Fitting an antibody to Cx9C motif-containing protein 4

A protein surface that mixes charged, polar and oily side chains poses a chemical problem: a binder must cover the oily groups while giving the others partners to replace the water they lose. The largely helical site on mitochondrial Cx9C motif-containing protein 4 from Schizosaccharomyces pombe presented such a mixture to an antibody Fv. All structures and binding outcomes here were computed, and none came from an experiment.

Target sequence: MVDCQKEACNLQSCIQRNQYNQGNCEKFVNDLLLCCKRWYDKNSLTGNEAPHTCPELKPLLRQLSSRNLT

Starting antibody: VH: EVQLVQSGAEVKKPGSSVKVSCKASGYSFTYYNMHWVRQAPGQGLEWIGEIYPYTGNTKYNQKFKDRATLTVDKSTSTAYMELSSLRSEDTAVYYCARALFLFFAFSMAVWGQGTLVTVSS VL: DIQMTQSPSSVSASVGDRVTITCKASQSVSKYLAWYQQKPGKSPKLLIYKAGNLQSGVPSRFSDSGSGTDFTLTISSLQPEDFATYFCQQDYDEPLTFGGGTKVEIK

Structure prediction before any mutation:
Amino acid sequence: MVDCQKEACNLQSCIQRNQYNQGNCEKFVNDLLLCCKRWYDKNSLTGNEAPHTCPELKPLLRQLSSRNLT
Amino acid sequence: EVQLVQSGAEVKKPGSSVKVSCKASGYSFTYYNMHWVRQAPGQGLEWIGEIYPYTGNTKYNQKFKDRATLTVDKSTSTAYMELSSLRSEDTAVYYCARALFLFFAFSMAVWGQGTLVTVSS
Amino acid sequence: DIQMTQSPSSVSASVGDRVTITCKASQSVSKYLAWYQQKPGKSPKLLIYKAGNLQSGVPSRFSDSGSGTDFTLTISSLQPEDFATYFCQQDYDEPLTFGGGTKVEIK
């Protein structure tokens, strides 16, 4: 099952390497958001709880929309 | 150091428009959402909307959708909020605020100093 | 729209007191709840984000609890610099909304 932990770890490592400058880590932000979206797409009717690495669906969709990643 | 510096106070007549600027420095302007929030004298805080500078995509509080316009100039790292058809109840301090984006926390971490807009006859 | 109701609207307290402020959402905001401090003539300052997360540089006497609809902010031992107005804010759903504020005043 997709849990997006790899994407979250990649983002955290990037942020730490870049002294918490998110702008240098934008690809990893987008990778994590898209992984979380895939999880919700596969699990919307299963009752499974979303990974701790993912936002709730409403905040997630707001960020995807802002970034043209929908 | 991260800073948001806003344009100066404005006095406006009812029915006119105001455009408040917010100059960002010390961070990668294009990759953080910018919020606009206002506070009427002695009152609480009201969210106007947000813009993601990289795409220019906006989201508005429906209350302001027909009157507020959020824009950015990426070349000067400056965000703008324009409010049209001003009324006396639009008298408030207007703030820009940069979102925090760390582990999906989107709260308003850095605030401008505020811009007083006074609407009077 | 998600309405955020704060109580009390004001509190009079002495240095060293424990102060608790409550915030209720009209529907669940999960943990997407932030707390801000605002001193007169100043911009709001973020204290706590995504319920339970203390912003860098904020003293440990500030803490919060809650999830869903009922949230509290606690100042364990009030200091002179803590006299201010406090706001909760949900960032779960649009429009983003704030509580009405709680003014903490010197007794």

Numbering is sequential along each chain. Antibody residues carry the label VH or VL, and unlabelled residues belong to the target. Each candidate was made from the best design so far, called the current lead, and compared with it.

In the starting model, CDR-H1 lay against the stretch from Asn21 to Glu26, and CDR-H2 hydrogen bonded along Ser65 to Asn68. Phenylalanines of CDR-H3 reached Val29, Leu32 and Leu33, while the VL loops met Glu56, Lys58, Pro59 and Arg62.

The first candidate had glutamine in place of VH Thr55 and serine in place of VL Asp91, and its predicted binding was far worse than that of the starting antibody. In CDR-H2, the threonine had bonded to the Ser66 backbone and rested against Arg67 and Asn68, whereas glutamine only grazed the latter pair. The VL serine kept the backbone bond to Arg62, though the salt bridge from VH Glu50 to that arginine disappeared. Glutamine may have been too long for the threonine's niche.

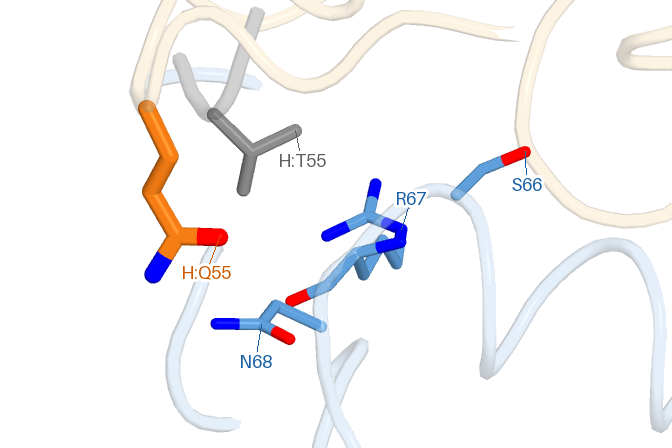
Glutamine (orange) in place of VH Thr55 (gray), with target Ser66, Arg67 and Asn68 (blue). Here and below, any dashes link polar atoms that lie close in one sampled model; some don't hold up in repeat predictions, and the text doesn't count them.

Introduced together, histidine in place of VH Tyr32 and leucine in place of VH Tyr52 produced no net change in predicted binding. The tyrosines' hydrogen bonds to Gln22, Glu26 and Arg67 were lost. Leucine still lay against Ser66 and Arg67, however, and new CDR-H3 contact with Ile15 may have compensated.

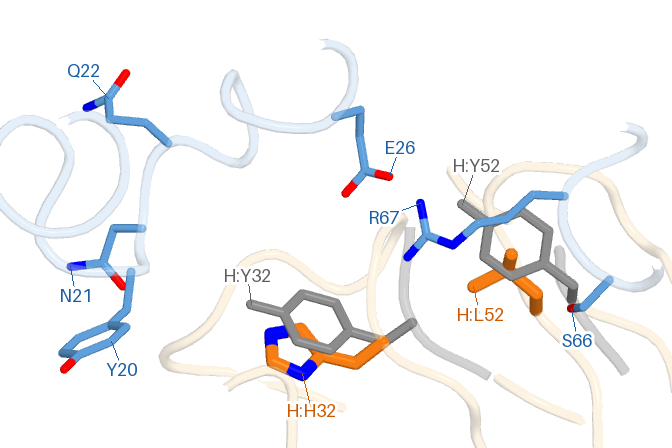
Leucine in place of VH Tyr52 and histidine in place of VH Tyr32, with Gln22, Glu26, Ser66 and Arg67.

With threonine in place of VH Ser28, lysine in place of VH Asn33, threonine in place of VL Tyr32 and tyrosine in place of VL Leu96, predicted affinity fell steeply. The complex could not be modelled reliably, so the cause remained uncertain. One possibility was the removal of the VL Tyr32 ring, which had covered Glu56 and Pro59.

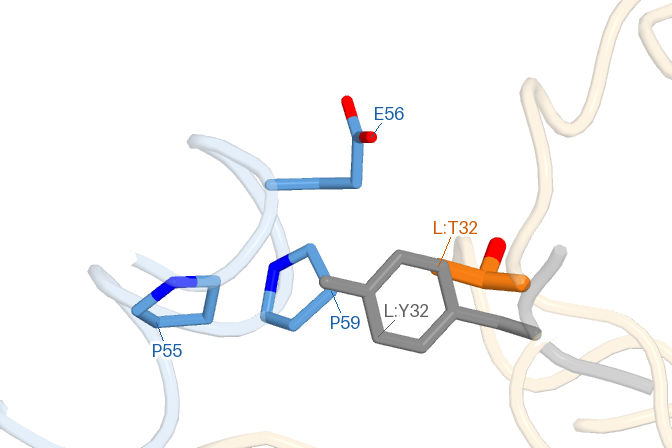
Threonine in place of VL Tyr32, with Pro55, Glu56 and Pro59.

The candidate with tyrosine in place of VH Asn33 and lysine in place of VH Tyr54 was predicted to be a slightly better binder, and became the current lead. In CDR-H1, the asparagine had hardly reached the target, but the larger ring settled against Ser66. The lysine brought a positive charge to the edge of Glu26, and CDR-H3 gained contact with Leu11 and Ile15. Either mutation could have contributed.

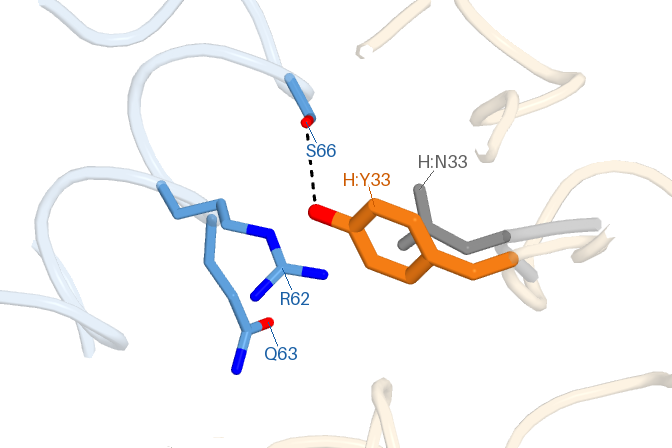
Tyrosine in place of VH Asn33, with Arg62, Gln63 and Ser66.

For modelled binding, isoleucine in place of VH Leu102 with glycine in place of VH Phe104 was inconsequential. Isoleucine kept the contact with Leu11 but gave up Val29 and a backbone bond to Gln63. The phenylalanine had no stable contact in this lead, so its removal probably cost little.

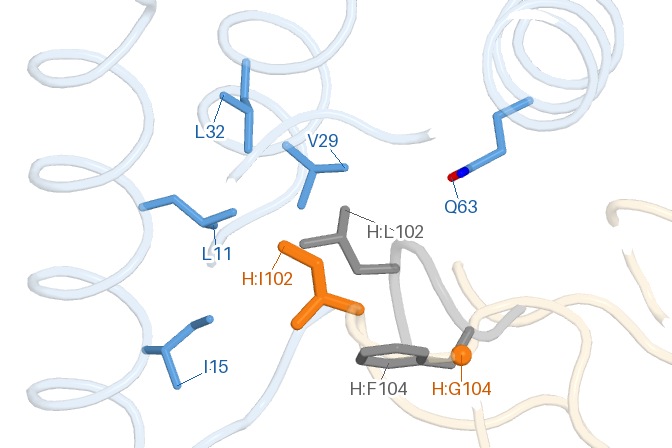
Isoleucine in place of VH Leu102 and glycine in place of VH Phe104, with Leu11, Val29 and Gln63.

The computed effect of glutamine in place of VH Tyr31 and tryptophan in place of VL Glu94 was unfavorable. Glutamine still touched Gly23 but lost the tyrosine's contacts with Gln22 and Glu26. Tryptophan lay against Arg62 yet could not replace the glutamate's salt bridge. New bonds elsewhere, including a salt bridge from VH Lys54 to Glu26, apparently fell short.

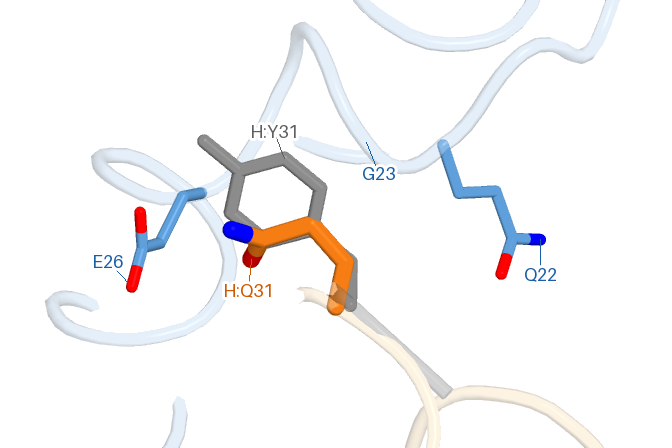
Glutamine in place of VH Tyr31, with Gln22, Gly23 and Glu26.

With asparagine in place of VH Phe101 and tryptophan in place of VL Asp93, predicted binding was worse than that of the current lead. Asparagine hydrogen bonded to Gln22 but abandoned the hydrophobic Ile15 and Val29. Tryptophan spread over Lys58 and Arg62 at the price of the salt bridge to Lys58. Both losses were plausible causes.

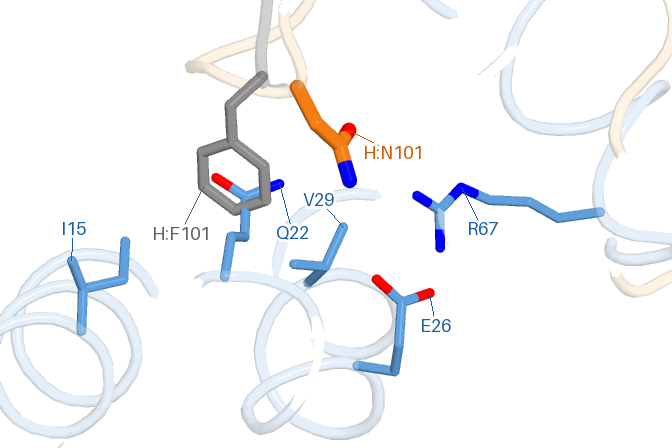
Asparagine in place of VH Phe101, with Ile15, Gln22 and Val29.

Introduced into the current lead, aspartate in place of VH Tyr33, tyrosine in place of VH Lys54, serine in place of VH Phe103 and phenylalanine in place of VL Leu96 left computed binding about the same. Serine lost the ring's hold on Leu32, Leu33, Thr53 and Pro55, while the VL phenylalanine maintained contact with Arg62. New hydrogen bonds, from the aspartate to Gln63 and from VH Tyr32 to Asn21, Gln22 and Gly23, may have offset that loss.

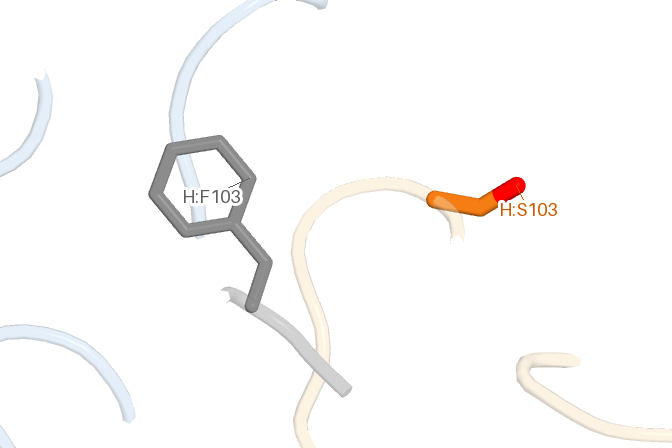
Serine in place of VH Phe103, with the old binder laid onto the new pose and no target residue near enough to draw.

With isoleucine in place of VH Leu102 and phenylalanine in place of VL Leu96, predicted affinity rose slightly, and both mutations were carried forward. Isoleucine met Ile15, where leucine had met Leu11, Val29 and Gln63, and VH Tyr33 gained a bond to Arg67. The CDR-L3 phenylalanine lay against Arg62, whose flat charged group can suit an aromatic neighbour. Each mutation had already appeared in a neutral candidate, so the benefit seemed to depend on context.

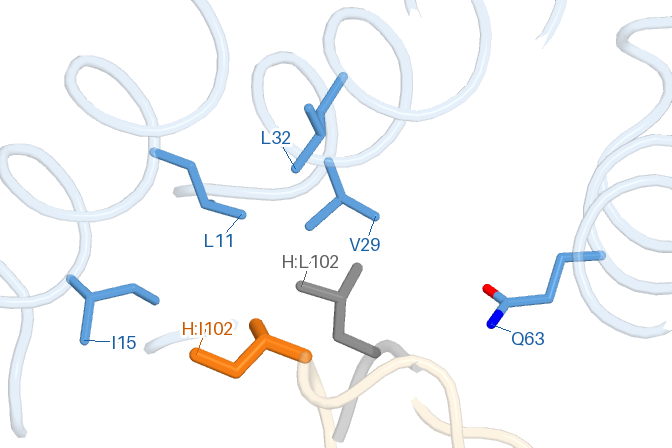
Isoleucine in place of VH Leu102, with Leu11, Ile15, Val29 and Gln63.

The candidate with tyrosine in place of both VH Ser28 and VL Ser30 was predicted to be about as good a binder as the current lead. The VH ring spread across Asn21, Gly23 and Asn24, bonding to Asn24 where serine had bonded to Asn21. The VL ring touched Glu56 without the former hydrogen bond, and salt bridges to Arg62 were lost, perhaps cancelling the added coverage.

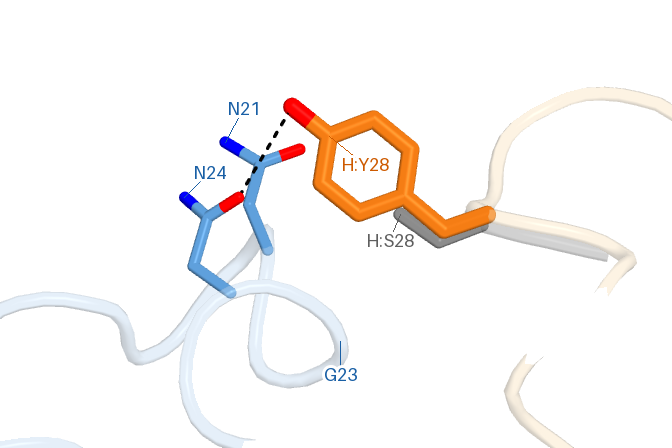
Tyrosine in place of VH Ser28, with Asn21, Gly23 and Asn24.

For predicted binding, glycine in place of VH Phe104 with alanine in place of VL Gln55 made little difference. In this lead the phenylalanine covered Leu32, Leu33 and Pro55, and glycine exchanged that packing for a backbone bond to Gln63, seemingly an even trade. The VL position made no lasting contact in either form.

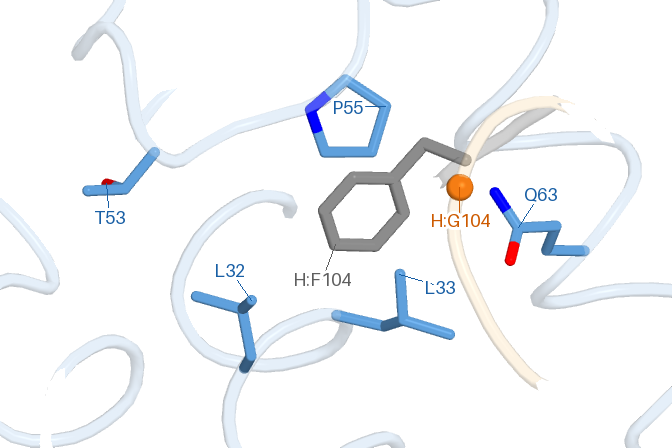
Glycine in place of VH Phe104, with Leu32, Leu33, Pro55 and Gln63.

The modelled effect of aspartate in place of VH Tyr33, glutamine in place of VH Asn57, alanine in place of VL Tyr32 and glutamine in place of VL Tyr92 was strongly unfavorable. No trustworthy structure emerged to explain it. In the lead, the VL tyrosines had covered Glu56 and Pro59, and the VH residues had bonded along Ser65 to Asn68, so two separate footholds were probably disturbed at once.

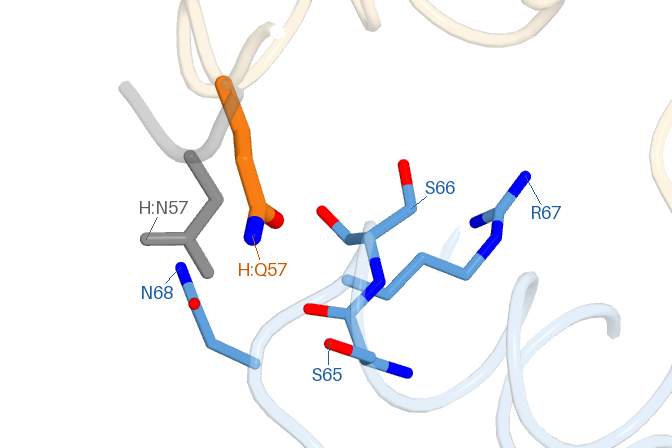
Glutamine in place of VH Asn57, with Ser65, Ser66, Arg67 and Asn68.

With asparagine in place of VH Phe104 and serine in place of VH Ala105, expected binding was on par with that of the current lead. The ring's packing again gave way to a backbone bond to Gln63, and serine found no partner. VH Ile102 took over Gln22, Cys25 and Val29 from VH Phe101, suggesting that CDR-H3 could redistribute its contacts.

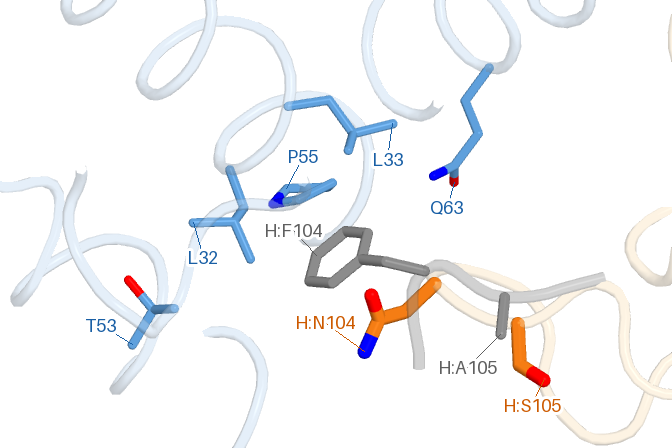
Asparagine in place of VH Phe104 and serine in place of VH Ala105, with Leu32, Leu33, Pro55 and Gln63.

Introduced into the current lead, aspartate in place of VH Tyr33 and tryptophan in place of VH Phe104 produced a loss in predicted binding. Tryptophan kept the phenylalanine's contacts and added Thr53 and Cys54. Aspartate bonded to Gln63 but left Ser66 and Arg67, and VH Glu50 lost its salt bridge to Arg62. Broader packing apparently could not make up the difference.

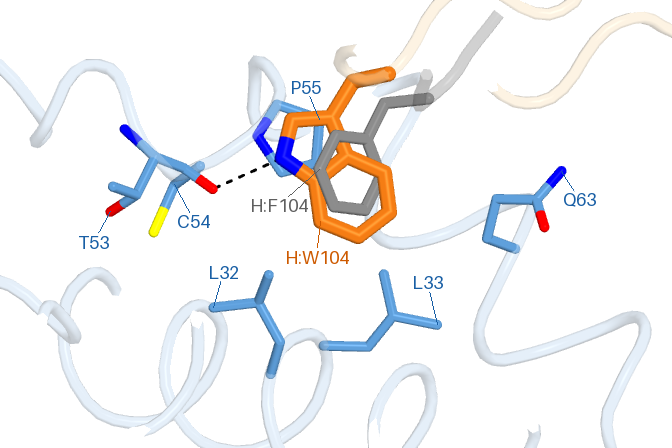
Tryptophan in place of VH Phe104, with Leu32, Leu33, Thr53, Cys54 and Pro55.

With alanine in place of VH Thr30, glycine in place of VH Phe104, glutamate in place of VH Ala105 and glycine in place of VH Phe106, predicted affinity rose, and this candidate became the current lead. Glutamate turned an idle position into one that lay against Arg62 and Gln63 and formed a salt bridge with Arg62, which VH Glu50 relinquished. VH Gly104 bonded to Gln63 through its backbone, while VH Ala30 and VH Gly106 made no persistent contact. Flexible glycines may have let the glutamate reach the surface vacated by VH Phe106, although no candidate isolated its contribution.

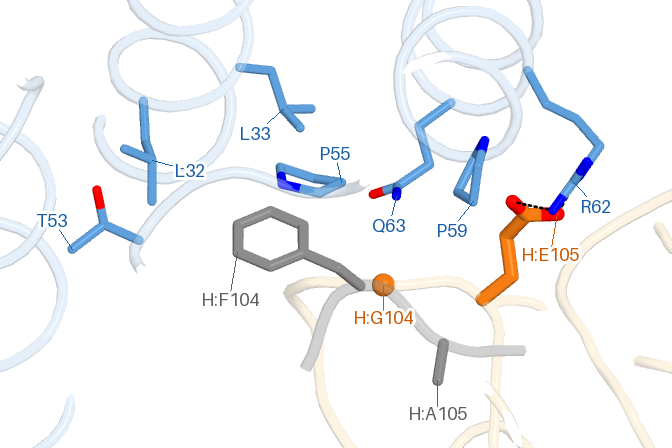
Glycine in place of VH Phe104 and glutamate in place of VH Ala105, with Leu32, Pro55, Arg62 and Gln63.

The candidate with threonine in place of VH Tyr33 and tyrosine in place of VL Glu94 was a worse binder in the prediction. Threonine did not reach Ser66, and VH Tyr52 lost its packing there and its bond to Arg67. The VL tyrosine still touched Arg62, but removing a negative charge beside that arginine may also have mattered.

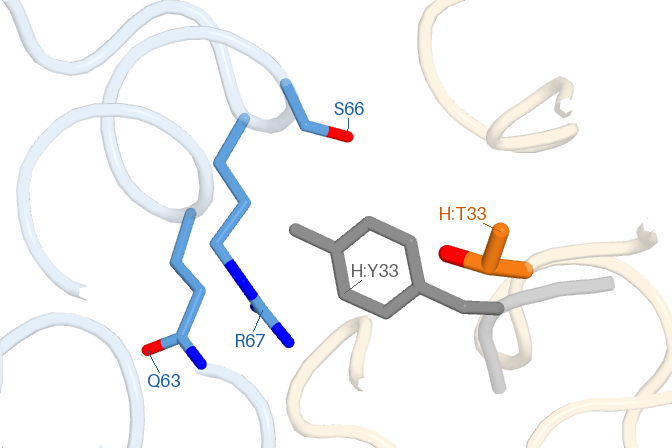
Threonine in place of VH Tyr33, with Gln63, Ser66 and Arg67.

For computed binding, glutamate in place of both VH Tyr33 and VL Tyr92 was harmful. The VH glutamate hydrogen bonded to Ser66, and the VL glutamate kept the backbone bond to Arg62. Both rings' packing vanished, however, including that on Glu56, Lys58 and Pro59, and VH Phe103 left Leu32, Leu33 and Pro55. Repulsion from Glu56 possibly added to the cost.

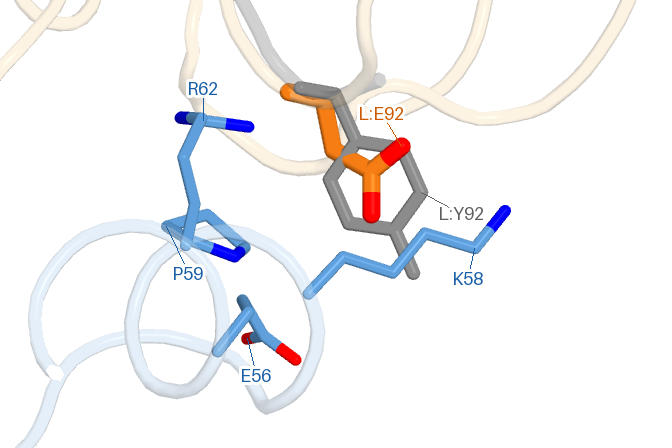
Glutamate in place of VL Tyr92, with Glu56, Lys58, Pro59 and Arg62.

The predicted effect of isoleucine in place of VH Thr55 and arginine in place of VH Lys59 was slightly unfavorable. Isoleucine stayed against Arg67 but had no hydroxyl to offer the Ser66 backbone. Arginine kept the lysine's contacts and added a bond to Ser66, which made the threonine's removal the likelier cause.

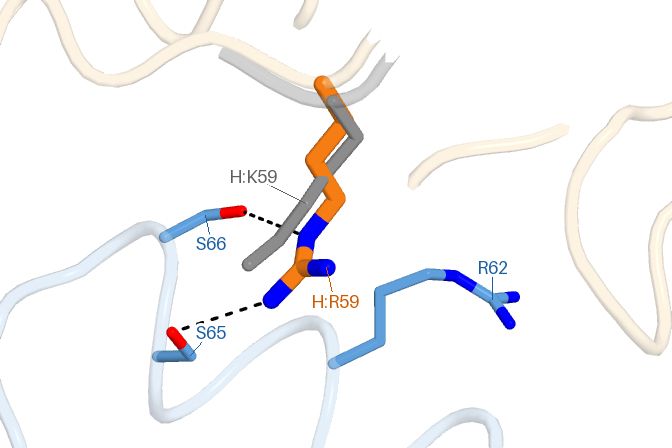
Arginine in place of VH Lys59, with Arg62, Ser65 and Ser66.

With aspartate in place of VH Tyr33 and leucine in place of VH Ile102, modelled binding was worse than that of the current lead. Leucine remained engaged with Gln22, Val29 and Arg67. Aspartate lost touch with Ser66, and VH Tyr52 again lost its bond to Arg67, hinting that the two tyrosines worked together in this lead.

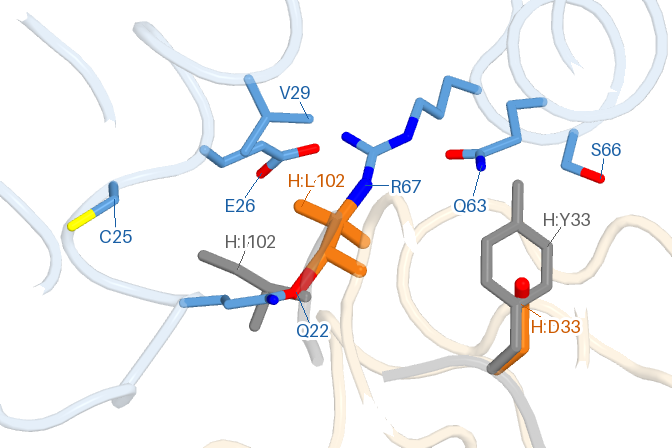
Leucine in place of VH Ile102 and aspartate in place of VH Tyr33, with Gln22, Val29, Ser66 and Arg67.

The best design overall was therefore the fifteenth candidate, predicted to bind far better than the starting antibody, with a confidently modelled interface. It had acquired VH Ala30, VH Tyr33, VH Lys54, VH Ile102, VH Gly104, VH Glu105, VH Gly106 and VL Phe96.

Final antibody: VH: EVQLVQSGAEVKKPGSSVKVSCKASGYSFAYYYMHWVRQAPGQGLEWIGEIYPKTGNTKYNQKFKDRATLTVDKSTSTAYMELSSLRSEDTAVYYCARALFIFGEGSMAVWGQGTLVTVSS VL: DIQMTQSPSSVSASVGDRVTITCKASQSVSKYLAWYQQKPGKSPKLLIYKAGNLQSGVPSRFSDSGSGTDFTLTISSLQPEDFATYFCQQDYDEPFTFGGGTKVEIK

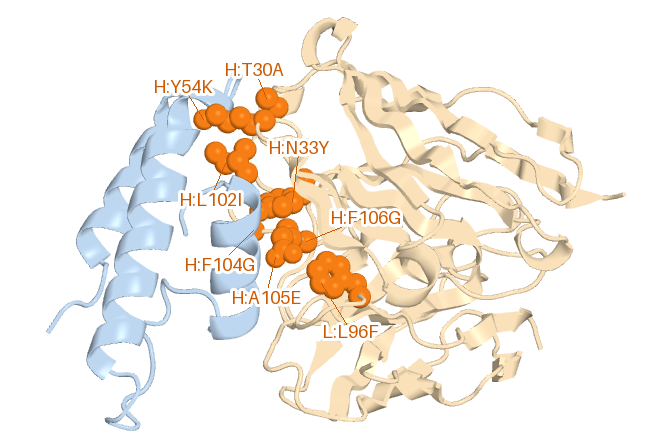
The final complex, with the target pale blue, the antibody pale orange and side chains that differ from the start as orange spheres.

The predictions favored a binder that matched each part of this site in kind. Along Ser65 to Asn68, that meant short hydrogen-bonding side chains at VH Thr55 and VH Asn57, with packing from VH Tyr33 and VH Tyr52. Around Arg62 and Lys58, it meant the acids VH Glu105, VL Glu94 and VL Asp93, alongside VL Phe96. Aromatic rings were favored over Glu56 and Pro59, at VL Tyr32 and VL Tyr92, and over Gly23 and Glu26, at VH Tyr31. The oily patch around Val29, Leu32 and Leu33 took hydrophobic VH Ile102 and VH Phe103, with glycines nearby in the loop.

The predictions generally disfavored trading those rings for small or acidic residues, replacing the VL acids with aromatics, or removing the hydroxyl of VH Thr55, and they showed no need for bulk at VH position 104. Because every candidate combined mutations, these preferences were better supported as a set than at any single position.